The surface covered by the binder lay toward the C-terminal end of a right-handed parallel beta-helix repeat-containing protein from Eubacteriales. There a loop runs into a strand, presenting exposed backbone, acidic side chains and hydrophobic ones close together. The binder was a nanobody, numbered here sequentially along its chain.

Target sequence: FWAENCTFTRWKTGVLGYGDVWVNVIGCRFAENGTGFHFNSSGSYVTHSLFNDNTFVENDTAVLLEEVPSDEPLNFQGCRFTDNGVDIDNRCGQPVEISQAIFE

Starting nanobody: QVQLAESGGGLVQPGGSLRLSCSASGGTSRIYSMGWYRQAPGKQRELVASINLRGILTTNYADSVKGRFTISRDNVEKRVYLEMNNLKPEDTAVYYCNAKTRYEDYWGQGTQVTVSS

Predicted complex (target, then binder):
């Protein structure tokens, strides 16, 4: 799965990464969704899931980590979370890097 | 203004279970943490469990309730639950829902939990 500079608004789930897909989401906006982005994918083999420069505004849950197709920490560099009910719900213990993200 | 409403308290026998619910209304988008506190007669109000909603969702528990109590949140309905299992007489108290914003804390009216044989 690859999305760049897209906008997802007013969905129950903006995007669901399901099954064995790889996930790359860059510069996207997720607004007013039930869940902004839902990671539920094992992937096929080791790869980097890119998730930088995204904006999450007024979602009930901005990012839900159920299963993430990455052996390395998921990096939220350049991401901004504003007025979400929950910013990041990590249910699988996936390592994440949030030091370069903004939470408002 | 944030308004909080608790429900689910009551009388149970030792070893029993209860589920508390708290709903939030008003300006709820500014809440960064929700939780439960309790106060027994003659004692100070103490934290029971909390959920931090900003950044990575995290939960915290008082040592006295770890393994017996579980805090959770319904993302759709903006509700927080406290599942209380294996209740003991020491858990008898008024339980208060709490919501924290940047500017101030908000409190519910409290719900009584009584654990007695």

In the starting model, CDR2 residues 53 to 57 lay along target residues 84 to 89 and reached target Val96 and Ile98. From the nanobody's framework, Asn75 touched target Asp60 and Thr61, and Lys78 formed a salt bridge with that aspartate.

All structures and outcomes described here were computed, and no affinity was measured. Each mutant was built on, and compared with, the best design so far, called the template.

## Mutant 1

The first mutant combined Ser29 to Tyr in CDR1 with Ile56 to Arg in CDR2. The serine had grazed target Asp83, while the isoleucine had rested on target Val96 and Ile98. In short, the prediction was far worse. No reliable pose emerged. A charge probably suited that hydrophobic patch poorly, although the two mutations could not be judged separately.

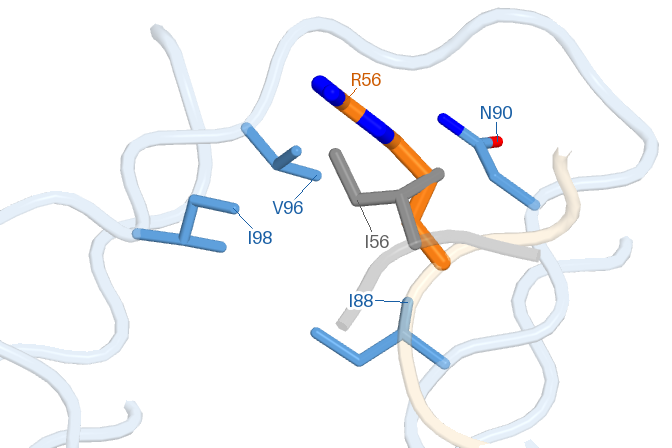
Ile56 to Arg, overlaid on the template's pose near target Ile88, Val96 and Ile98, with the old side chain gray, the new one orange and target residues blue. In every panel, a dashed line is a polar contact in that particular model; the text counts only contacts that most of the models share.

## Mutant 2

Gly55 to Asn altered a CDR2 residue whose backbone hydrogen-bonded to target Asp87 and Ile88. Against the template, it was computed to be much weaker. Its placement on the target was uncertain. Glycine is small and unusually flexible, and either property may have let the two backbones meet.

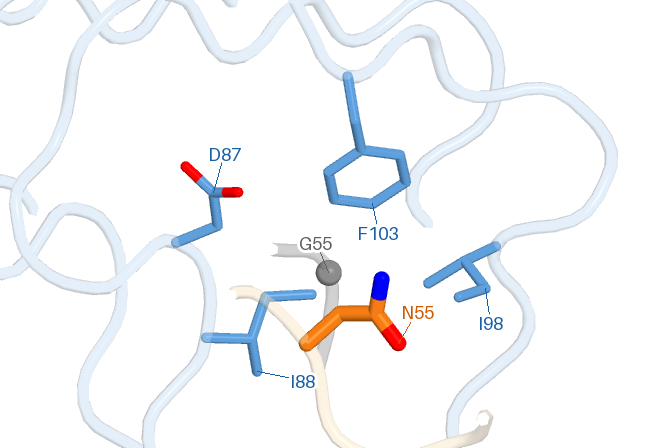
Gly55 to Asn, near target Asp87, Ile88, Ile98 and Phe103.

## Mutant 3

Gly55 to Pro revisited the same link to target Asp87 and Ile88. For this variant, the predicted strength of binding fell. The model gave no dependable pose. Proline lacks an amide hydrogen and restricts the backbone, both plausible handicaps here.

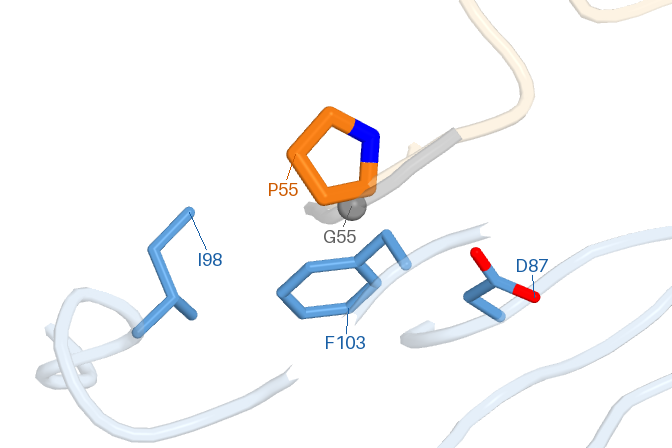
Gly55 to Pro, near target Asp87, Ile98 and Phe103.

## Mutant 4

Arg54 to Asn, in CDR2, replaced a residue that formed a salt bridge with target Asp87 and hydrogen bonds to the target backbone at Asn84 and Gly85. The mutation sharply lowered predicted affinity. No clear docking position remained. Short, neutral asparagine presumably could not supply the charge that this template drew from Arg54.

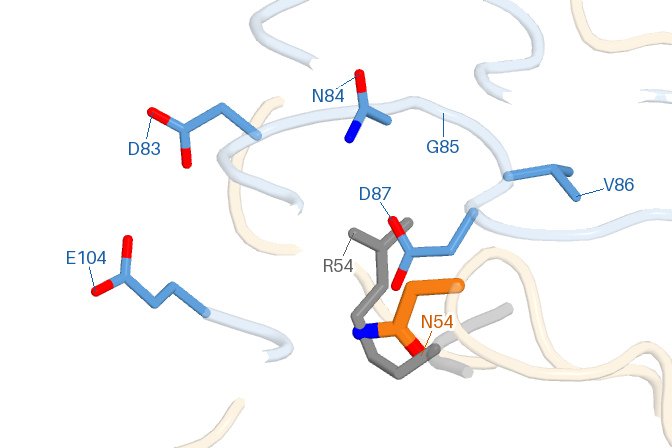
Arg54 to Asn, overlaid on the template's pose near target Asn84, Gly85 and Asp87.

## Mutant 5

Arg54 to Tyr put an aromatic ring in place of the same partner of target Asn84, Gly85 and Asp87. The computed verdict, in brief, was much worse. The pose was again unresolved, suggesting that bulk and a hydroxyl were no substitute for that charged contact.

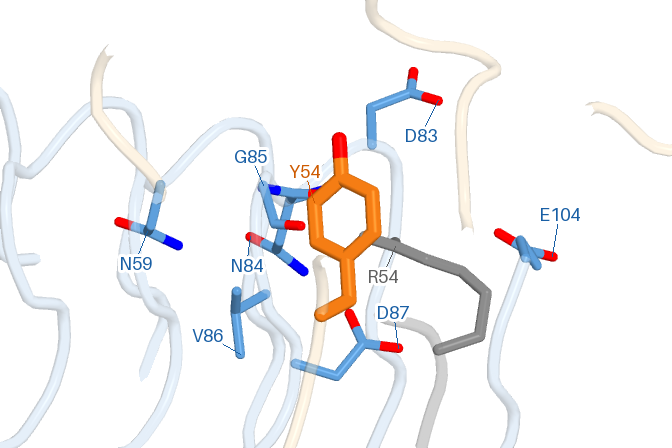
Arg54 to Tyr, overlaid on the template's pose near target Asn84, Gly85 and Asp87.

## Mutant 6

Ile31 to Val shortened a CDR1 residue that had no consistent contact with the target. Mutant and template were predicted to be about equivalent. Valine made no lasting contact either, so the missing carbon probably mattered little. The template kept its isoleucine.

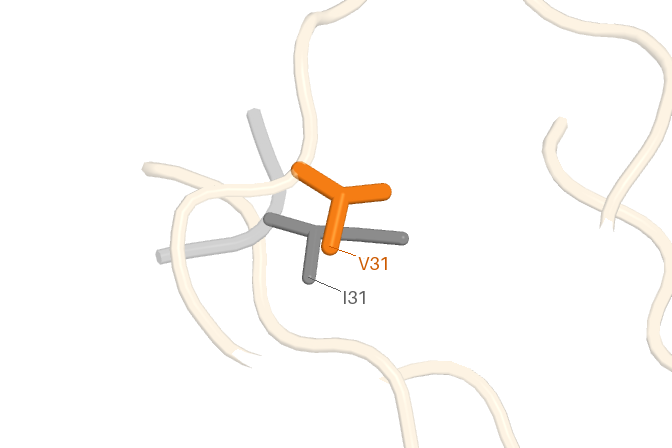
Ile31 to Val, with no target residue near enough to draw.

## Mutant 7

Gly55 to Tyr added a large side chain where the binder's backbone met target Asp87 and Ile88. Modelled binding strength shrank greatly. No convincing complex formed, in keeping with a position that had little room to spare.

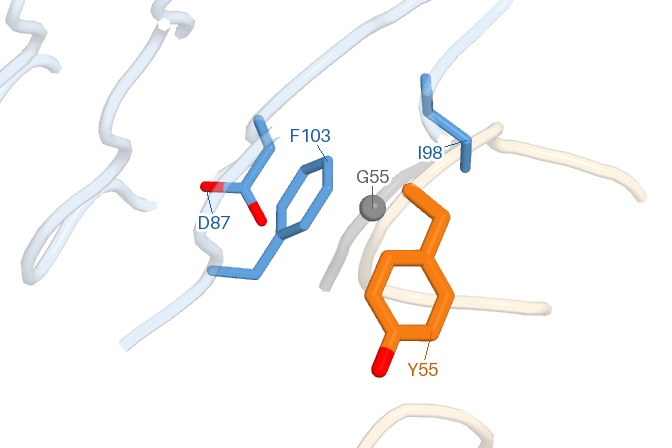
Gly55 to Tyr, near target Asp87, Ile98 and Phe103.

## Mutant 8

Leu53 to Tyr was paired with Ile56 to Arg, both in CDR2. Leu53 had shared a backbone hydrogen bond with target Asp87, and Ile56 had covered target Val96 and Ile98. Together they lowered predicted affinity. The pose was indeterminate. Suspicion fell on the arginine, shared with mutant 1, though it was never tested alone.

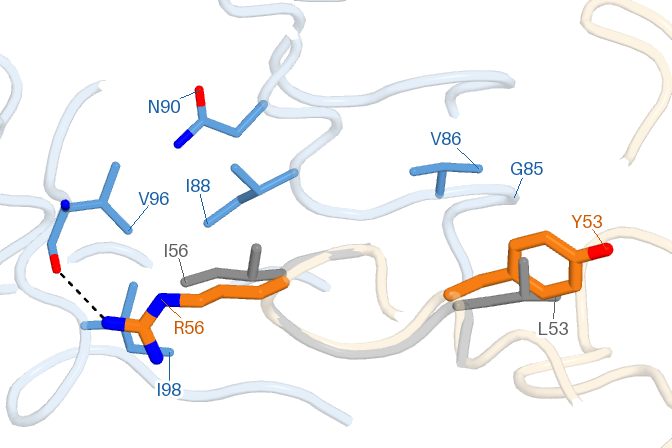
Leu53 to Tyr and Ile56 to Arg, near target Gly85, Val86, Val96 and Ile98.

## Mutant 9

Leu57 to Arg changed a CDR2 residue that leaned on target Val86 and Asp89 and paired its backbone with target Ile88. Put simply, the prediction was far worse. The binder could not be placed reliably. Despite the nearby aspartate, leucine's nonpolar fit apparently counted for more than a possible salt bridge.

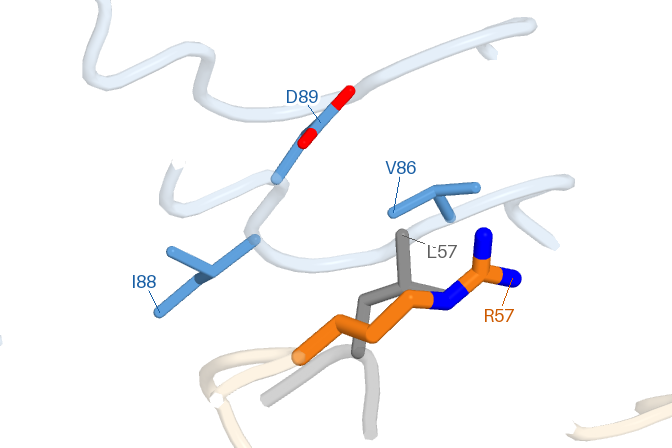
Leu57 to Arg, near target Val86, Ile88 and Asp89.

## Mutant 10

Leu53 to Tyr was next made alone, at the residue whose backbone bonded to target Asp87. Compared with the template, it was predicted to be better, and it became the new template.

Tyr53 kept the backbone bond and added packing against target Val86. The binder's arginines also traded roles. Arg54 lost its bonds to target Asn84, Gly85 and Asp87, while Arg30 in CDR1 gained a salt bridge to target Asp87 and hydrogen bonds to the target backbone at Asn84 and Glu104. Both the ring's broader surface and this rearrangement may have contributed.

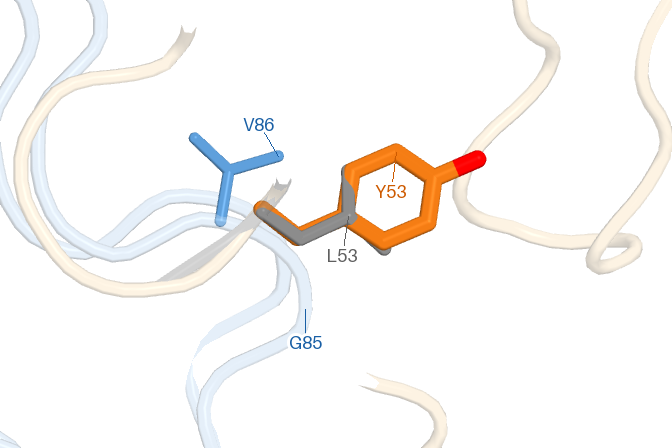
Leu53 to Tyr, near target Gly85 and Val86.

## Mutant 11

Met34 to Thr in CDR1 accompanied Asn52 to Gln in CDR2. Neither original residue touched the target consistently. For this pair, predicted binding strength grew, and both mutations were carried forward. The new residues also stayed clear of the target, but binder Arg30 gained packing on target Asp83 and binder Arg73 left target Val86. The contacts offered no direct explanation, and neither mutation could be credited alone.

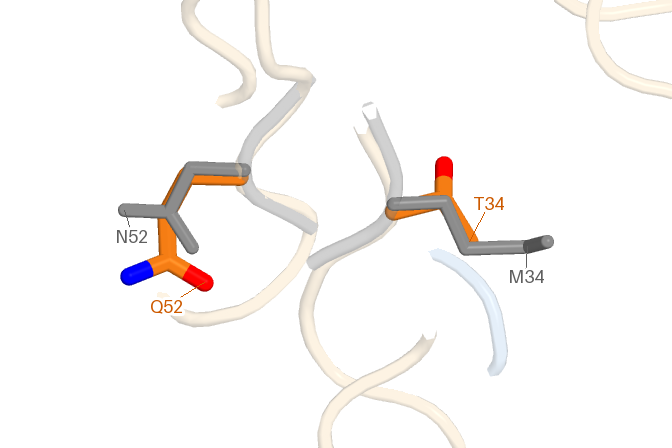
Met34 to Thr and Asn52 to Gln, with no target residue near enough to draw.

## Mutant 12

Arg30 to Pro replaced the residue that now lay against target Asp83 and Asn84, bonded to the target backbone at Asn84 and Glu104, and paired with target Asp87. The change cut predicted affinity steeply. The binder shifted, and Pro30 touched only target Asp83. Losing the charged, hydrogen-bonding group was the likely cause, perhaps compounded by a stiffer loop.

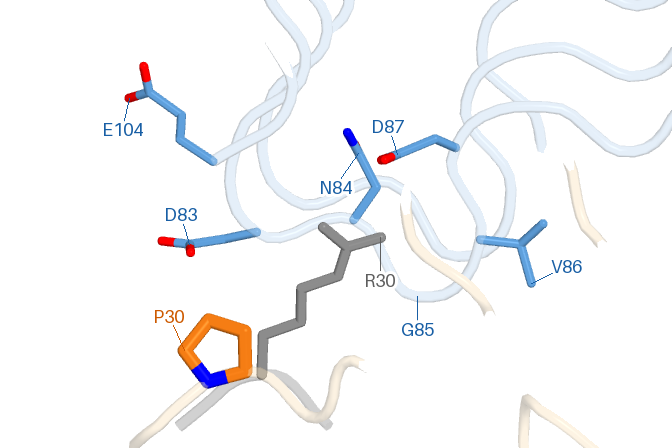
Arg30 to Pro, near target Asp83, Asn84, Asp87 and Glu104.

## Mutant 13

Tyr53 to Leu restored the original residue where tyrosine had contacted target Val86 and Asp87. In a word, the computed result was worse. Leucine kept the backbone bond but lost the Val86 packing, and the pose moved. Binder Arg54 recovered its earlier bonds, while binder Arg30 left target Asp83. The reversal supported the idea that the ring both added contact and influenced how the binder sat.

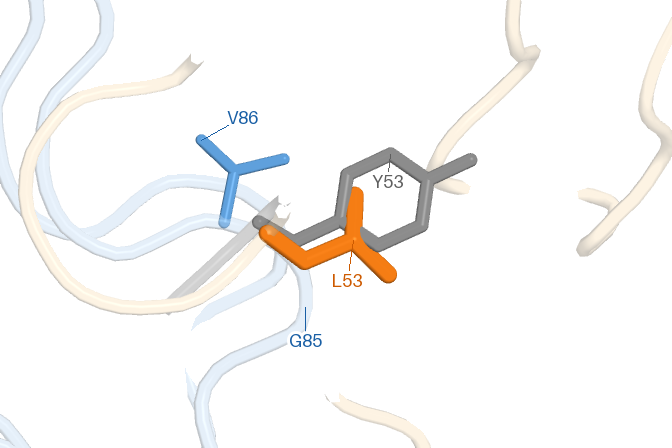
Tyr53 to Leu, near target Gly85 and Val86.

## Mutant 14

Leu57 to Pro altered the residue lying on target Val86 and Asp89 and bonded to the backbone of target Ile88. Relative to the template, predicted binding was far poorer. No trustworthy pose was found. Proline probably disrupted the backbone pairing as well as removing leucine's packing.

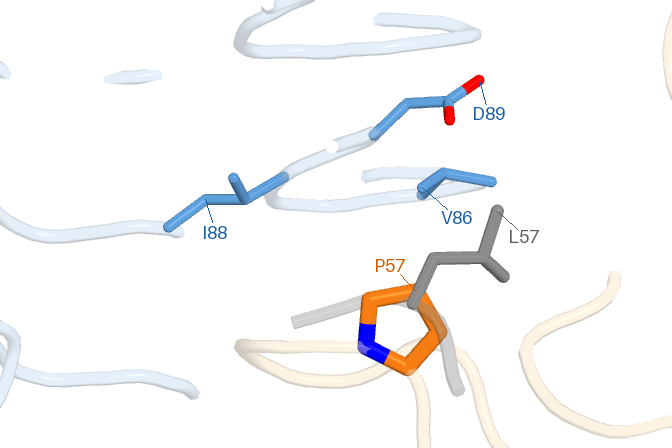
Leu57 to Pro, near target Val86, Ile88 and Asp89.

## Mutant 15

Arg54 to Met changed a residue that, in this template, only rested against target Phe103. The predicted strength of binding rose, and this mutant became the template. Met54 packed against both Phe103 and Glu104 of the target. With binder Arg30 now serving target Asp87, position 54 apparently no longer needed the charge missed in mutants 4 and 5, and a flexible nonpolar chain suited the aromatic neighbor.

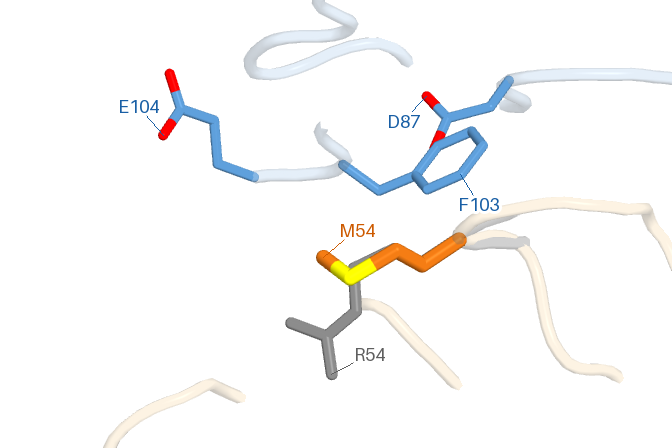
Arg54 to Met, near target Asp87, Phe103 and Glu104.

## Mutant 16

Ile56 to Tyr was combined with Leu57 to Asp. The old residues had contacted target Val96 and Ile98, and target Val86, Ile88 and Asp89, respectively. The pair greatly reduced predicted affinity. The binder's position was left undefined. Tyrosine may have been too bulky, or the aspartate may have been repelled by target Asp89.

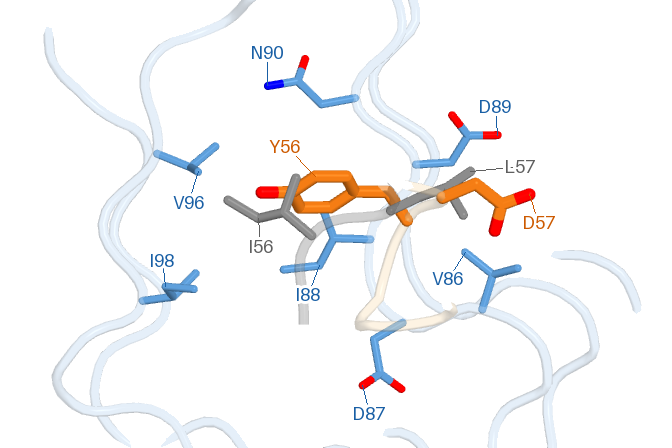
Ile56 to Tyr and Leu57 to Asp, overlaid on the template's pose near target Val86, Asp89, Val96 and Ile98.

## Mutant 17

Tyr53 to Ser came with Gly55 to Leu. Tyr53 had touched target Val86 and Asp87, and Gly55 had bonded to target Asp87 and Ile88. Summed up, the prediction was far worse. Those contacts survived in a shifted pose, Ser53 added a hydrogen bond to the backbone of target Gly85, and Leu55 reached target Phe103. The contacts therefore did not explain the loss, although earlier mutants suggested that both the ring and the glycine mattered.

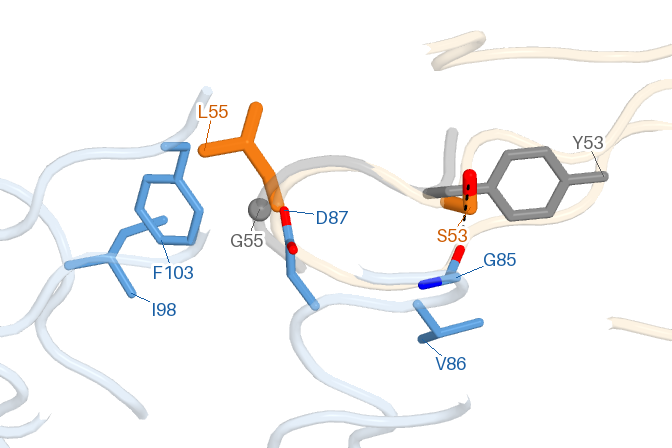
Tyr53 to Ser and Gly55 to Leu, near target Gly85, Val86, Asp87 and Phe103.

## Mutant 18

Ile56 to Ala trimmed the side chain covering target Val96 and Ile98. Set beside the template, it was computed to bind much more weakly. Alanine only brushed target Ile88, Val96 and Ile98. Binder Met54 lost target Glu104, and binder Arg73 gained a hydrogen bond to the backbone of target Gly85. A methyl group was probably too small to fill the hydrophobic patch.

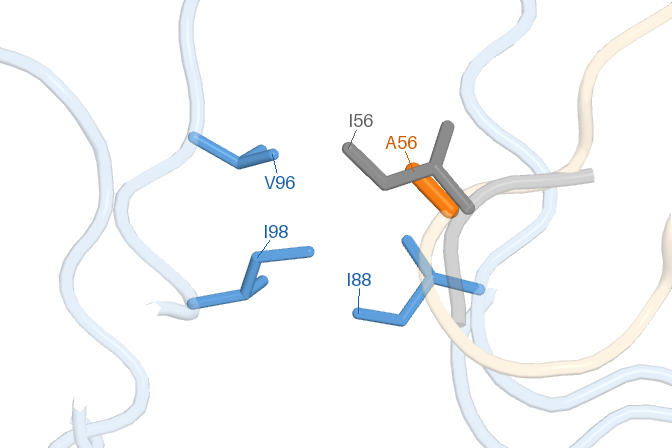
Ile56 to Ala, near target Ile88, Val96 and Ile98.

## Mutant 19

Arg30 to Tyr was joined by Leu57 to Ile. The arginine had engaged target Asp83, Asn84, Asp87 and Glu104, and the leucine target Val86, Ile88 and Asp89. For this variant, expected binding strength dropped sharply. No credible pose resulted. Loss of the salt bridge seemed the likelier cause, but isoleucine's different branching could not be ruled out.

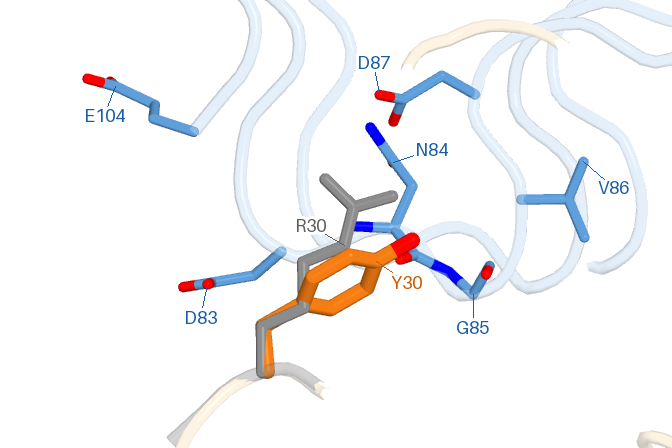
Arg30 to Tyr, overlaid on the template's pose near target Asp83, Asn84, Asp87 and Glu104.

## The resulting design

The best design overall was mutant 15, carrying Met34 to Thr, Asn52 to Gln, Leu53 to Tyr and Arg54 to Met. Its interface was modelled with confidence, and it was predicted to bind far better than the starting nanobody.

Final nanobody: QVQLAESGGGLVQPGGSLRLSCSASGGTSRIYSTGWYRQAPGKQRELVASIQYMGILTTNYADSVKGRFTISRDNVEKRVYLEMNNLKPEDTAVYYCNAKTRYEDYWGQGTQVTVSS

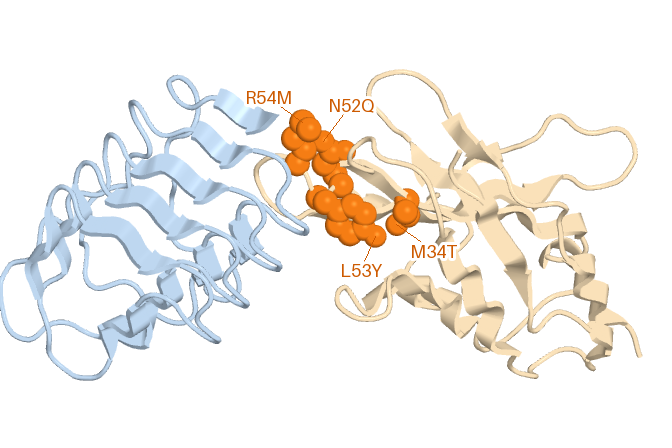
The whole final complex, with the target pale blue, the binder pale orange and the side chains that differ from the start shown as orange spheres.

The predictions favored a CDR2 whose backbone, at positions 53, 55 and 57, hydrogen-bonded to target Asp87 and Ile88, with glycine at 55. Around that core they favored tyrosine at 53 against target Val86, isoleucine at 56 over target Val96 and Ile98, and leucine at 57 beside target Val86 and Asp89. They also favored an arginine facing target Asp87 and the neighboring loop backbone. Once binder position 30 supplied it, methionine was preferred at 54, against target Phe103 and Glu104.

The changes to avoid, by the same predictions, were any of the side chains tried at 55, proline at 30 or 57, alanine at 56, charged residues at 56 or 57, and removal of whichever arginine was paired with target Asp87.